# Fitting an antibody to a glyoxalase-like protein

The surface to be covered is a stretch of largely hydrophobic strands, bordered by a helix and by loops rich in charged residues. It belongs to a glyoxalase-like domain-containing protein from Amycolatopsis sp. CA-230715, and the binder is an antibody Fv.

Target sequence: MMTPNLTIDCADPVRLAEFWREALDYQAGDTPESIVDPEGCGLRLRFQQVPEPKTVKNRMHLDLTDVGGGPGVPLAERTRRVIAKAERLVAAGATVLQVLDPPGMDFYSVVLRDPEGNEFCVK

Starting design: VH: QVQLVQSGAEMKKPGSSVKVSCKASGGTLGNDEVDWVRQAPGQGLEWMGGIFFSIGITKYAEKFQGRLTITADRATNTAYMELSSLRFEDTAIYYCARSKYDIFLLESEFYWGQGTLVTVSS VL: DIVMTQSPLSLPVTPGEPASISCRSNQSLPEYDGLIDLNWYLQRPGQSPQVLIYFASRRYPGVPDRFSGSGSGTDFTLKISRVEAEDVGVYYCMQDERNIQTFGPGTKVDIK

Predicted structure:
């Protein structure tokens, strides 16, 4: 089985690593520009400085999908958990972009940007 | 069409507080962002802060941090701003402005309230 | 902090003639989703502001096609191809970084 790492190009690798370490409940890796799942199950992330800015929406993004606790948890409780997570991420430097709460669907998600404008979802 | 209806004009003394309401009619604020913008007599527009209505996450201009509280009441489809420790220079028209961004369509919608005159005088 | 400036601050016009308003930021405006969140508003005398242009160049529905926006980086322009009497008012540019919004000082457009 191949075990991939994810590299995220950015302007400030240490700052962005700190944000995602908090967002994922990860710990520091072997460098200040890397983070790892302390449980050993999740994808290792490495942040790499590049000179070019982000100018378009990312076509790949991280989704924090376990925040609400899954379909066995009532939607109202999933929503409270997602909102609480979004509040913590905003305090850590994220910005809210959009709330996705389509009528009649068993679904609640928040679209955010990390401190460098990378889009991701919490659900 | 969605319209934003604000509460009426207020006369206030220095040191007091004012609470201005912004209610949507013809639709809901839902997942919209509501921003507060003021305009002192003869001056330009000044952004004060905003709220994502349903989620309740707020943002404030540094100038107003500590004096401005923005809230949302989902039951009445109404956003509020409350500005405390009023000064003479807080005399202004206060506007609420609604925006809604859709990242999948890359589109936005915009609506402004009619404005609320707040006069601060002794 | 982003600072927005506009020029001219006052623009006397003759109906039927073109007009152009410049908006400049002190630093390059961020681009998200391929878009620069820079809006143009018109405030007619005694009225609330109304949006004319959003995402720098998109005309809001119902806005006449004589209004156009352009620009990127630090420099943005609103053009009116043929000024009409109802175009009198104050024009504001505004940048929206989703955390902080910043208005320009406004450009007052008046009939000569």
């Amino acid at each position: 089985m191949m075990t991939p790492n994810l590299t995220i190009d950015c302007a400030d690798p240490v700052r962005l690593a700190e944000f995602w370490r908090e967002a994922l409940d990860y710990q520091a890796g072997d460098t200040p520009e890397s983070i790892v799942d302390p449980e050993g199950c999740g994808l290792r992330l490495r942040f790499q400085q590049v000179p070019e800015p982000k100018t378009v929406k990312n076509r790949m993004h991280l989704d924090l999908t376990d925040v609400g606790g899954g379909p066995g948890v009532p939607l109202a409780e999933r929503t409270r958990r997602v909102i609480a997570k979004a509040e913590r991420l905003v305090a850590a430097g994220a910005t809210v972009l959009q709330v996705l709460d389509p009528p009649g669907m068993d679904f609640y998600s928040v679209v955010l940007r990390d401190p460098e404008g990378n889009e991701f979802c919490v659900k | 069409q969605v319209q934003l209806v604000q509460s009426g004009a207020e006369m206030k003394k220095p040191g007091s507080s004012v609470k201005v309401s912004c209610k949507a009619s013809g639709g809901t604020l839902g997942n919209d962002e509501v921003d507060w913008v003021r305009q002192a007599p003869g001056q330009g527009l000044e952004w004060m802060g905003g709220i994502f209505f349903s989620i309740g996450i707020t943002k404030y201009a540094e100038k107003f941090q500590g004096r401005l509280t923005i809230t949302a009441d989902r039951a009445t489809n109404t956003a509020y701003m409350e500005l405390s420790s009023l000064r003479f220079e807080d005399t202004a028209i206060y506007y609420c402005a609604r925006s809604k961004y859709d990242i999948f369509l890359l589109e936005s919608e915009f609506y402004w309230g009619q404005g609320t005159l707040v006069t601060v005088s002794s | 902090d982003i600072v927005m400036t506009q020029s001219p601050l006052s623009l006397p016009v003759t109906p039927g003639e073109p007009a152009s308003i410049s908006c400049r930021s002190n630093q390059s405006l961020p681009e998200y989703d391929g878009l620069i969140d820079l809006n143009w508003y018109l405030q007619r005398p005694g009225q609330s502001p109304q949006v004319l242009i959003y995402f720098a160049s998109r005309r809001y529905p119902g806005v006449p096609d004589r209004f156009s926006g352009s620009g990127s980086g630090t420099d943005f322009t609103l053009k009116i191809s043929r000024v009409e009497a109802e175009d009198v008012g104050v024009y504001y540019c505004m940048q929206d970084e989703r955390n902080i919004q910043t208005f320009g000082p406004g450009t007052k457009v008046d009939i000569k």

Every structure and every change in binding here is computed, and none is measured. Antibody residues carry H: or L: for the heavy or light chain and are numbered sequentially along each; target residues have no prefix. Each mutant is made from, and compared with, the parent sequence, meaning the best design so far.

## The strands and their borders

Problem: H:S54 grazes V99, and H:F104 rests on L100. Could H:S54I + H:F104M give the binder a tighter hold?

Solution: No, the predicted hold is looser, so the parent sequence stays. The mutant cannot be placed reliably, leaving no contacts to explain why.

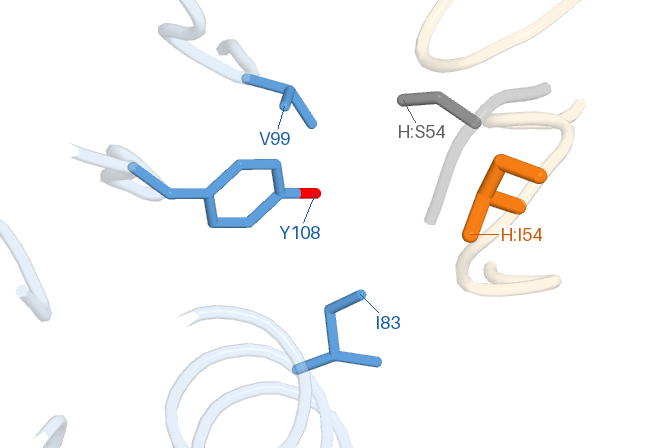
H:S54I beside I83, V99 and Y108, with the old side chain gray, the new one orange and target residues blue. Each close-up shows one of several predicted models, with close polar atoms joined by dashes; the text goes by what most predictions agree on, which may be fewer bonds.

Problem: H:Y101 lies against L97 and makes a backbone hydrogen bond to Q98, while L:Y32 covers R113 and G117. Would H:Y101G + L:Y32R lose grip?

Solution: Yes, its modelled grip loosens, and both edits are dropped. The pose is uncertain, though losing aromatic rings or bringing positive charge near R113 might contribute.

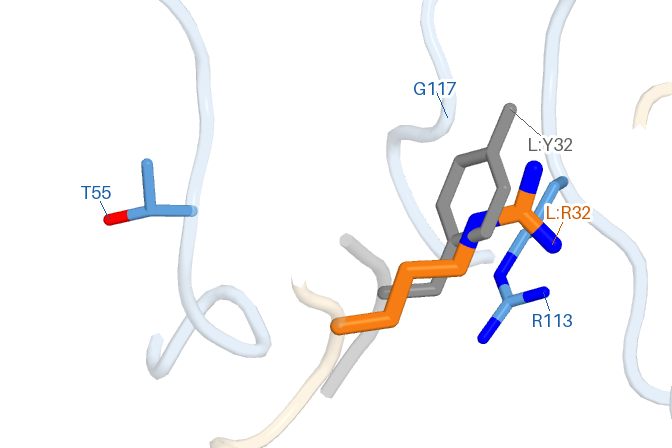
L:Y32R laid onto the parent sequence's pose, near T55, R113 and G117.

Problem: H:I55 touches I83, V99 and V110; H:I103 touches K57 and has a backbone bond to Q98; L:Y32 covers R113 and G117. Will the target be bound less tightly after H:I55L + H:I103Y + L:Y32L?

Solution: No, binding is predicted to tighten, and this becomes the parent sequence. H:L55 adds V96, and H:Y103 adds L97, V111 and E119. L:L32 only brushes K54 and R113, and light-chain contacts with T55 and T95 disappear. Broader heavy-chain packing probably outweighs these losses, though no single edit can be credited.

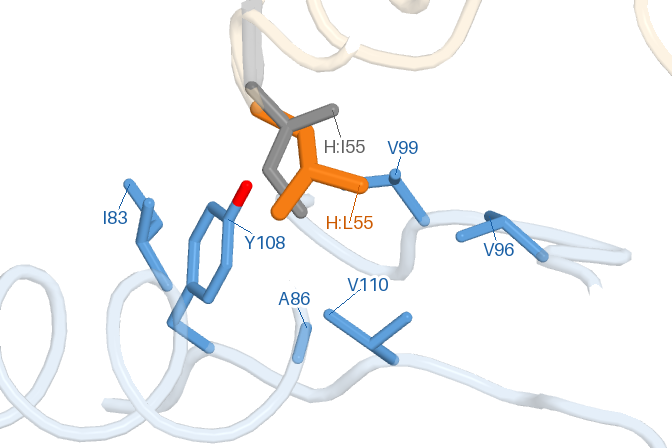
H:I55L among I83, A86, V96, V99, Y108 and V110.

Problem: L:L32 only skims K54 and R113, and H:S99 has no lasting target contact. Could H:S99N + L:L32S tighten the hold?

Solution: No, the computed hold stays similar, and neither edit is kept. H:N99 finds no partner. L:S32 makes backbone hydrogen bonds with K54 and K57 and also bonds to R113, perhaps merely replacing bonds to water.

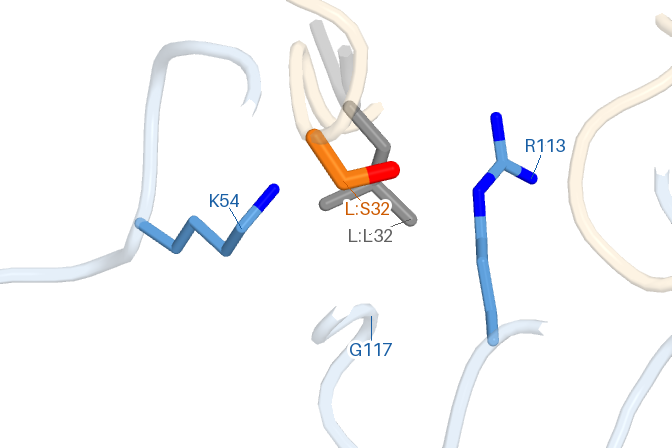
L:L32S beside K54, R113 and G117.

Problem: H:F52 leans on V96, and H:Y101 has its backbone bond to Q98. If H:F52L + H:Y101T were made, would it lose grip?

Solution: No, the predicted grip is about the same, and the parent sequence stands. H:L52 still meets V96. H:T101 loses steady contact, but new hydrogen bonds from H:D102 to Q98 and from L:D33 to the K57 backbone may compensate.

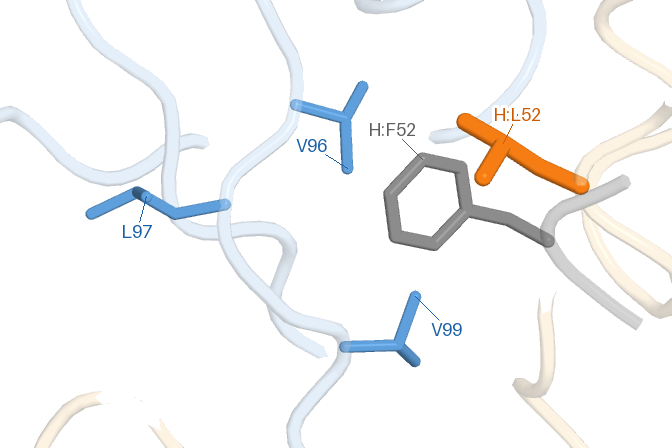
H:F52L near V96, L97 and V99.

## Around K57 and R113

Problem: Neither H:L105 nor H:L106, in CDR-H3, steadily touches the target. Will binding be less tight after H:L105K + H:L106E?

Solution: No, it is modelled as tighter, and both edits carry forward. H:E106 forms a salt bridge with K57, H:Y103 gains a backbone bond to that lysine, and H:K105 stays free. Charge pairing is a plausible cause, although neither edit is tested alone.

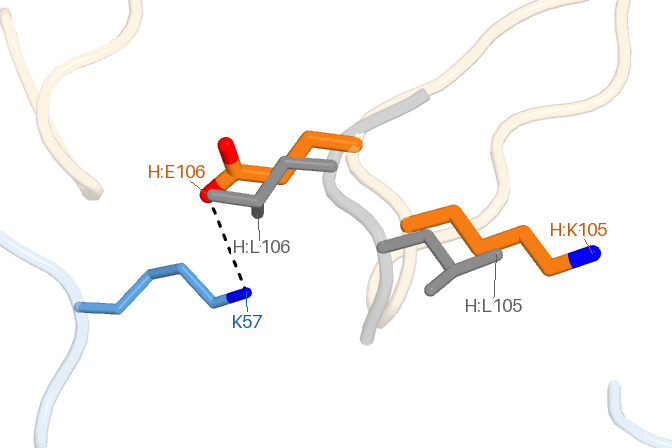
H:L105K + H:L106E with K57.

Problem: L:D37, in CDR-L1, has no settled partner on the target. Could L:D37Y give a tighter hold?

Solution: Yes, a tighter hold is predicted, and the edit is kept. L:Y37 hydrogen-bonds to R113, probably because tyrosine reaches farther than aspartate. L:L32 gains a backbone bond to K54 and L:R98 bonds to the L97 backbone, while L:D33 loses a salt bridge with K54.

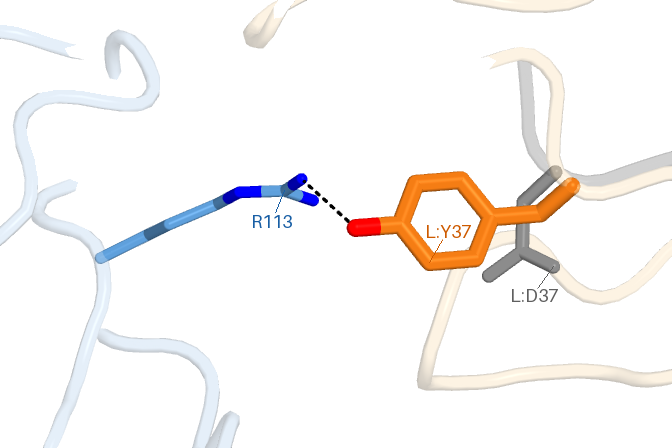
L:D37Y beside R113.

## CDR-H1 and the light-chain loops

Problem: H:N31 touches D101 and bonds to its backbone, while L:E97 grazes R113. Would H:N31Q + L:E97Y lose grip?

Solution: No, its computed grip tightens, making it the parent sequence. H:Q31 keeps those contacts and adds V99 and L100; L:Y97 has no steady partner. L:R98 leaves L97 as L:N99 bonds to the V96 backbone. Glutamine's extra length may help, but its effect is not isolated.

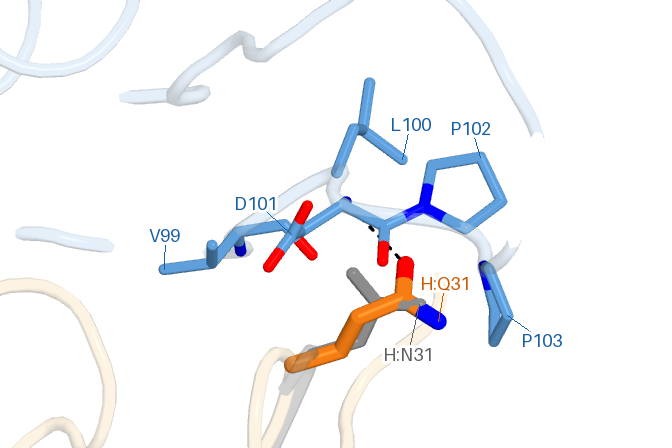
H:N31Q along V99, L100, D101, P102 and P103.

Problem: L:G34 pairs backbone to backbone with T55. Will the target be bound less tightly after L:G34L?

Solution: Yes, less tightly in the prediction, so glycine stays. Leucine keeps the bond and touches V56, and L:D33 gains contacts, but the bonds from L:L32 to K54 and L:N99 to V96 vanish. A side chain here may shift how the light chain sits.

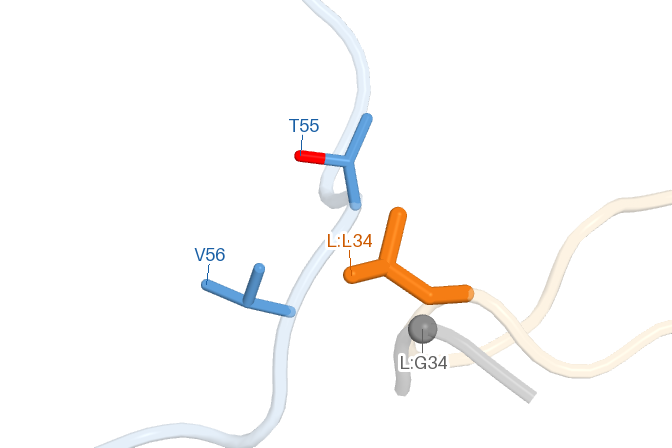
L:G34L beside T55 and V56.

Problem: L:L32 rests on R113 and makes a backbone bond to K54. Could L:L32I tighten the hold?

Solution: No, the modelled hold is looser, and leucine remains. Isoleucine still meets R113 but loses the K54 bond. Although L:D33 gains a K54 salt bridge and touches V56, contacts with A86, V96 and L97 are lost elsewhere. Branching next to the backbone may disturb the loop.

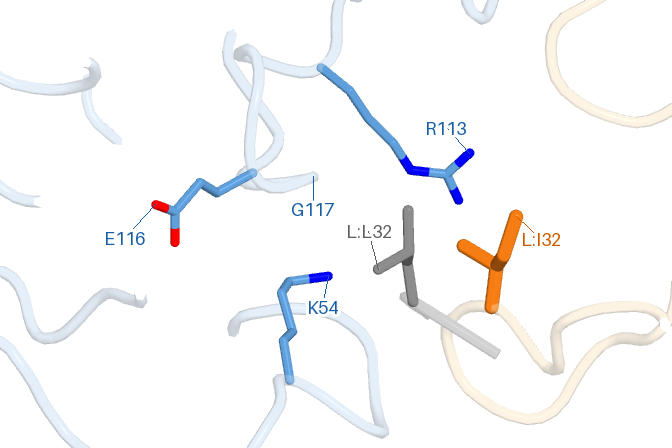
L:L32I near K54, R113, E116 and G117.

Problem: H:G30, in CDR-H1, hardly reaches V99 and D101. Would the H:G30N mutant lose grip?

Solution: No, its grip is expected to tighten, and the edit joins the parent sequence. Asparagine settles against D101, probably supplying surface that glycine lacks.

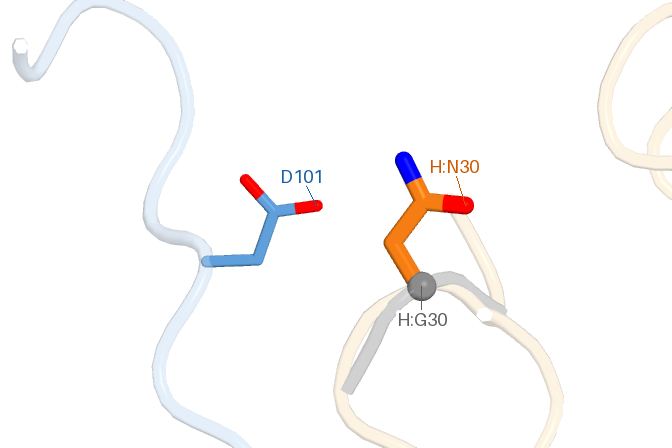
H:G30N beside D101.

Problem: L:N99, in CDR-L3, hydrogen-bonds to the V96 backbone. Will binding be less tight after L:N99D?

Solution: No, predicted binding is about equal, and asparagine stays. Aspartate gives up the bond and lies against T95, apparently an even trade.

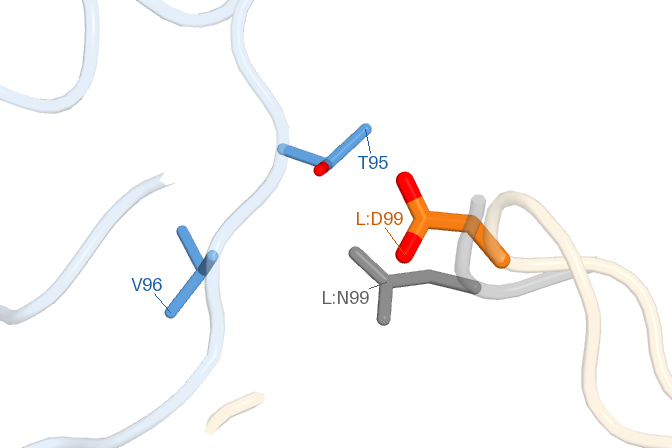
L:N99D near T95 and V96.

## CDR-H3 and the loops flanking it

Problem: H:Y103 contacts K57, H61, L97, V111 and E119, hydrogen-bonds to H61, and makes backbone bonds to K57 and Q98. H:E106 pairs its charge with K57. Could H:Y103W + H:E106L give a tighter hold?

Solution: No, the computed hold is similar, so the parent sequence stays. Tryptophan preserves the packing and the Q98 bond but not the other bonds, and leucine touches K57 without a salt bridge. Nonpolar contact may offset the polar losses.

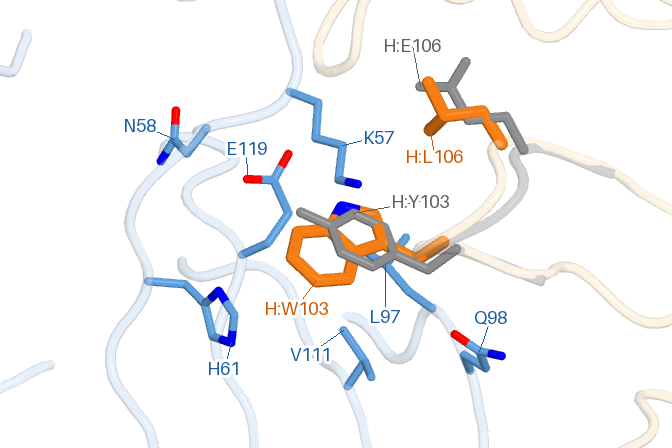
H:Y103W + H:E106L among K57, N58, H61, L97, Q98, V111 and E119.

Problem: H:Y103 fills that same site, while L:D33 touches K57 and forms a salt bridge with R113. Would H:Y103I + L:D33N lose grip?

Solution: Yes, its predicted grip loosens, and it is set aside. H:I103 retains only L97 and the Q98 bond. L:N33 touches K57 and E119, but the salt bridges to R113 and from H:E106 to K57 are gone. The missing ring, the missing charge or both could be responsible.

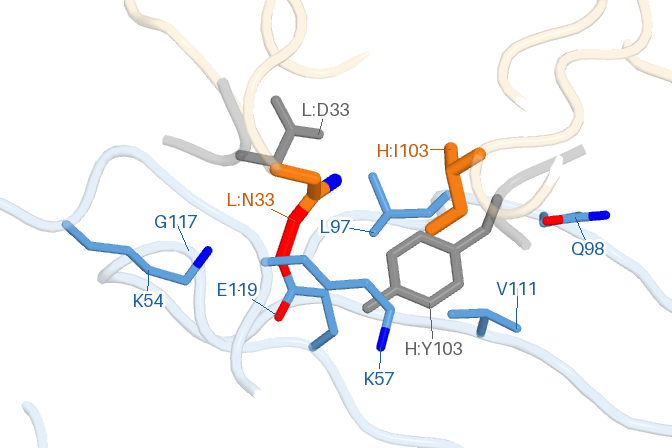
H:Y103I + L:D33N among K54, K57, L97, Q98, V111, G117 and E119.

Problem: H:Q31 spans V99, L100 and D101, H:E106 pairs with K57, and L:L32 meets K54 and R113. Will the target be bound less tightly after H:Q31D + H:E106L + L:L32Y?

Solution: Yes, predicted binding is far weaker, and the parent sequence stands. H:D31 keeps only D101, placing like charges together. H:L106 scarcely reaches K57, L:Y32 keeps R113 without the K54 bond, and H:Y103 loses H61. These losses probably add up, though their shares are unknown.

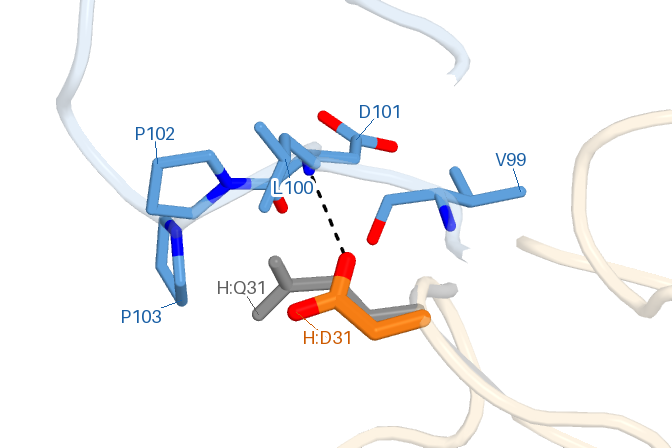
H:Q31D along V99, L100, D101, P102 and P103.

## The whole interface

The best design carries H:G30N + H:N31Q + H:I55L + H:I103Y + H:L105K + H:L106E + L:Y32L + L:D37Y + L:E97Y. It is predicted to bind far better than the start, through a confidently modelled interface.

Final design: VH: QVQLVQSGAEMKKPGSSVKVSCKASGGTLNQDEVDWVRQAPGQGLEWMGGIFFSLGITKYAEKFQGRLTITADRATNTAYMELSSLRFEDTAIYYCARSKYDYFKEESEFYWGQGTLVTVSS VL: DIVMTQSPLSLPVTPGEPASISCRSNQSLPELDGLIYLNWYLQRPGQSPQVLIYFASRRYPGVPDRFSGSGSGTDFTLKISRVEAEDVGVYYCMQDYRNIQTFGPGTKVDIK

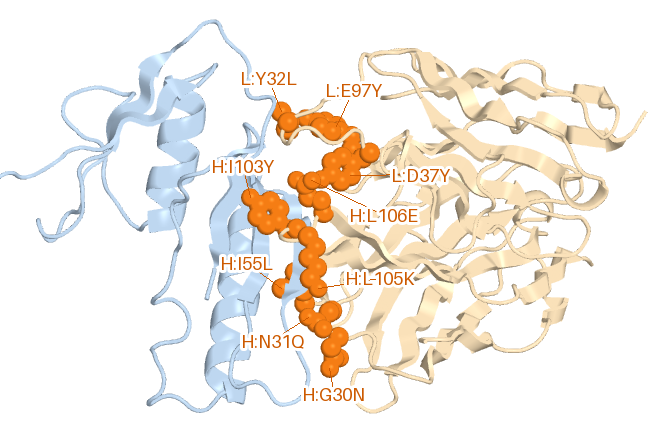
The final complex, with the target pale blue, the binder pale orange and side chains that differ from the start as orange spheres.

What does this target want? The predictions favor hydrophobic side chains at H:52, H:55 and H:57 against the helix and strands, and a large aromatic at H:103 reaching L97 and V111. Near D101 they favor neutral amides at H:30 and H:31, with framework H:R74 supplying a salt bridge.

On the basic side, they favor aspartate at L:33 and tyrosine at L:37 facing R113. Glutamate at H:106 suits K57, though leucine there does about as well alongside H:W103. They argue against isoleucine at L:32 and leucine in place of L:G34 and, less certainly because those edits come in groups, against an acid at H:31 or losing the ring at H:103. A new contact is best judged together with whatever it displaces.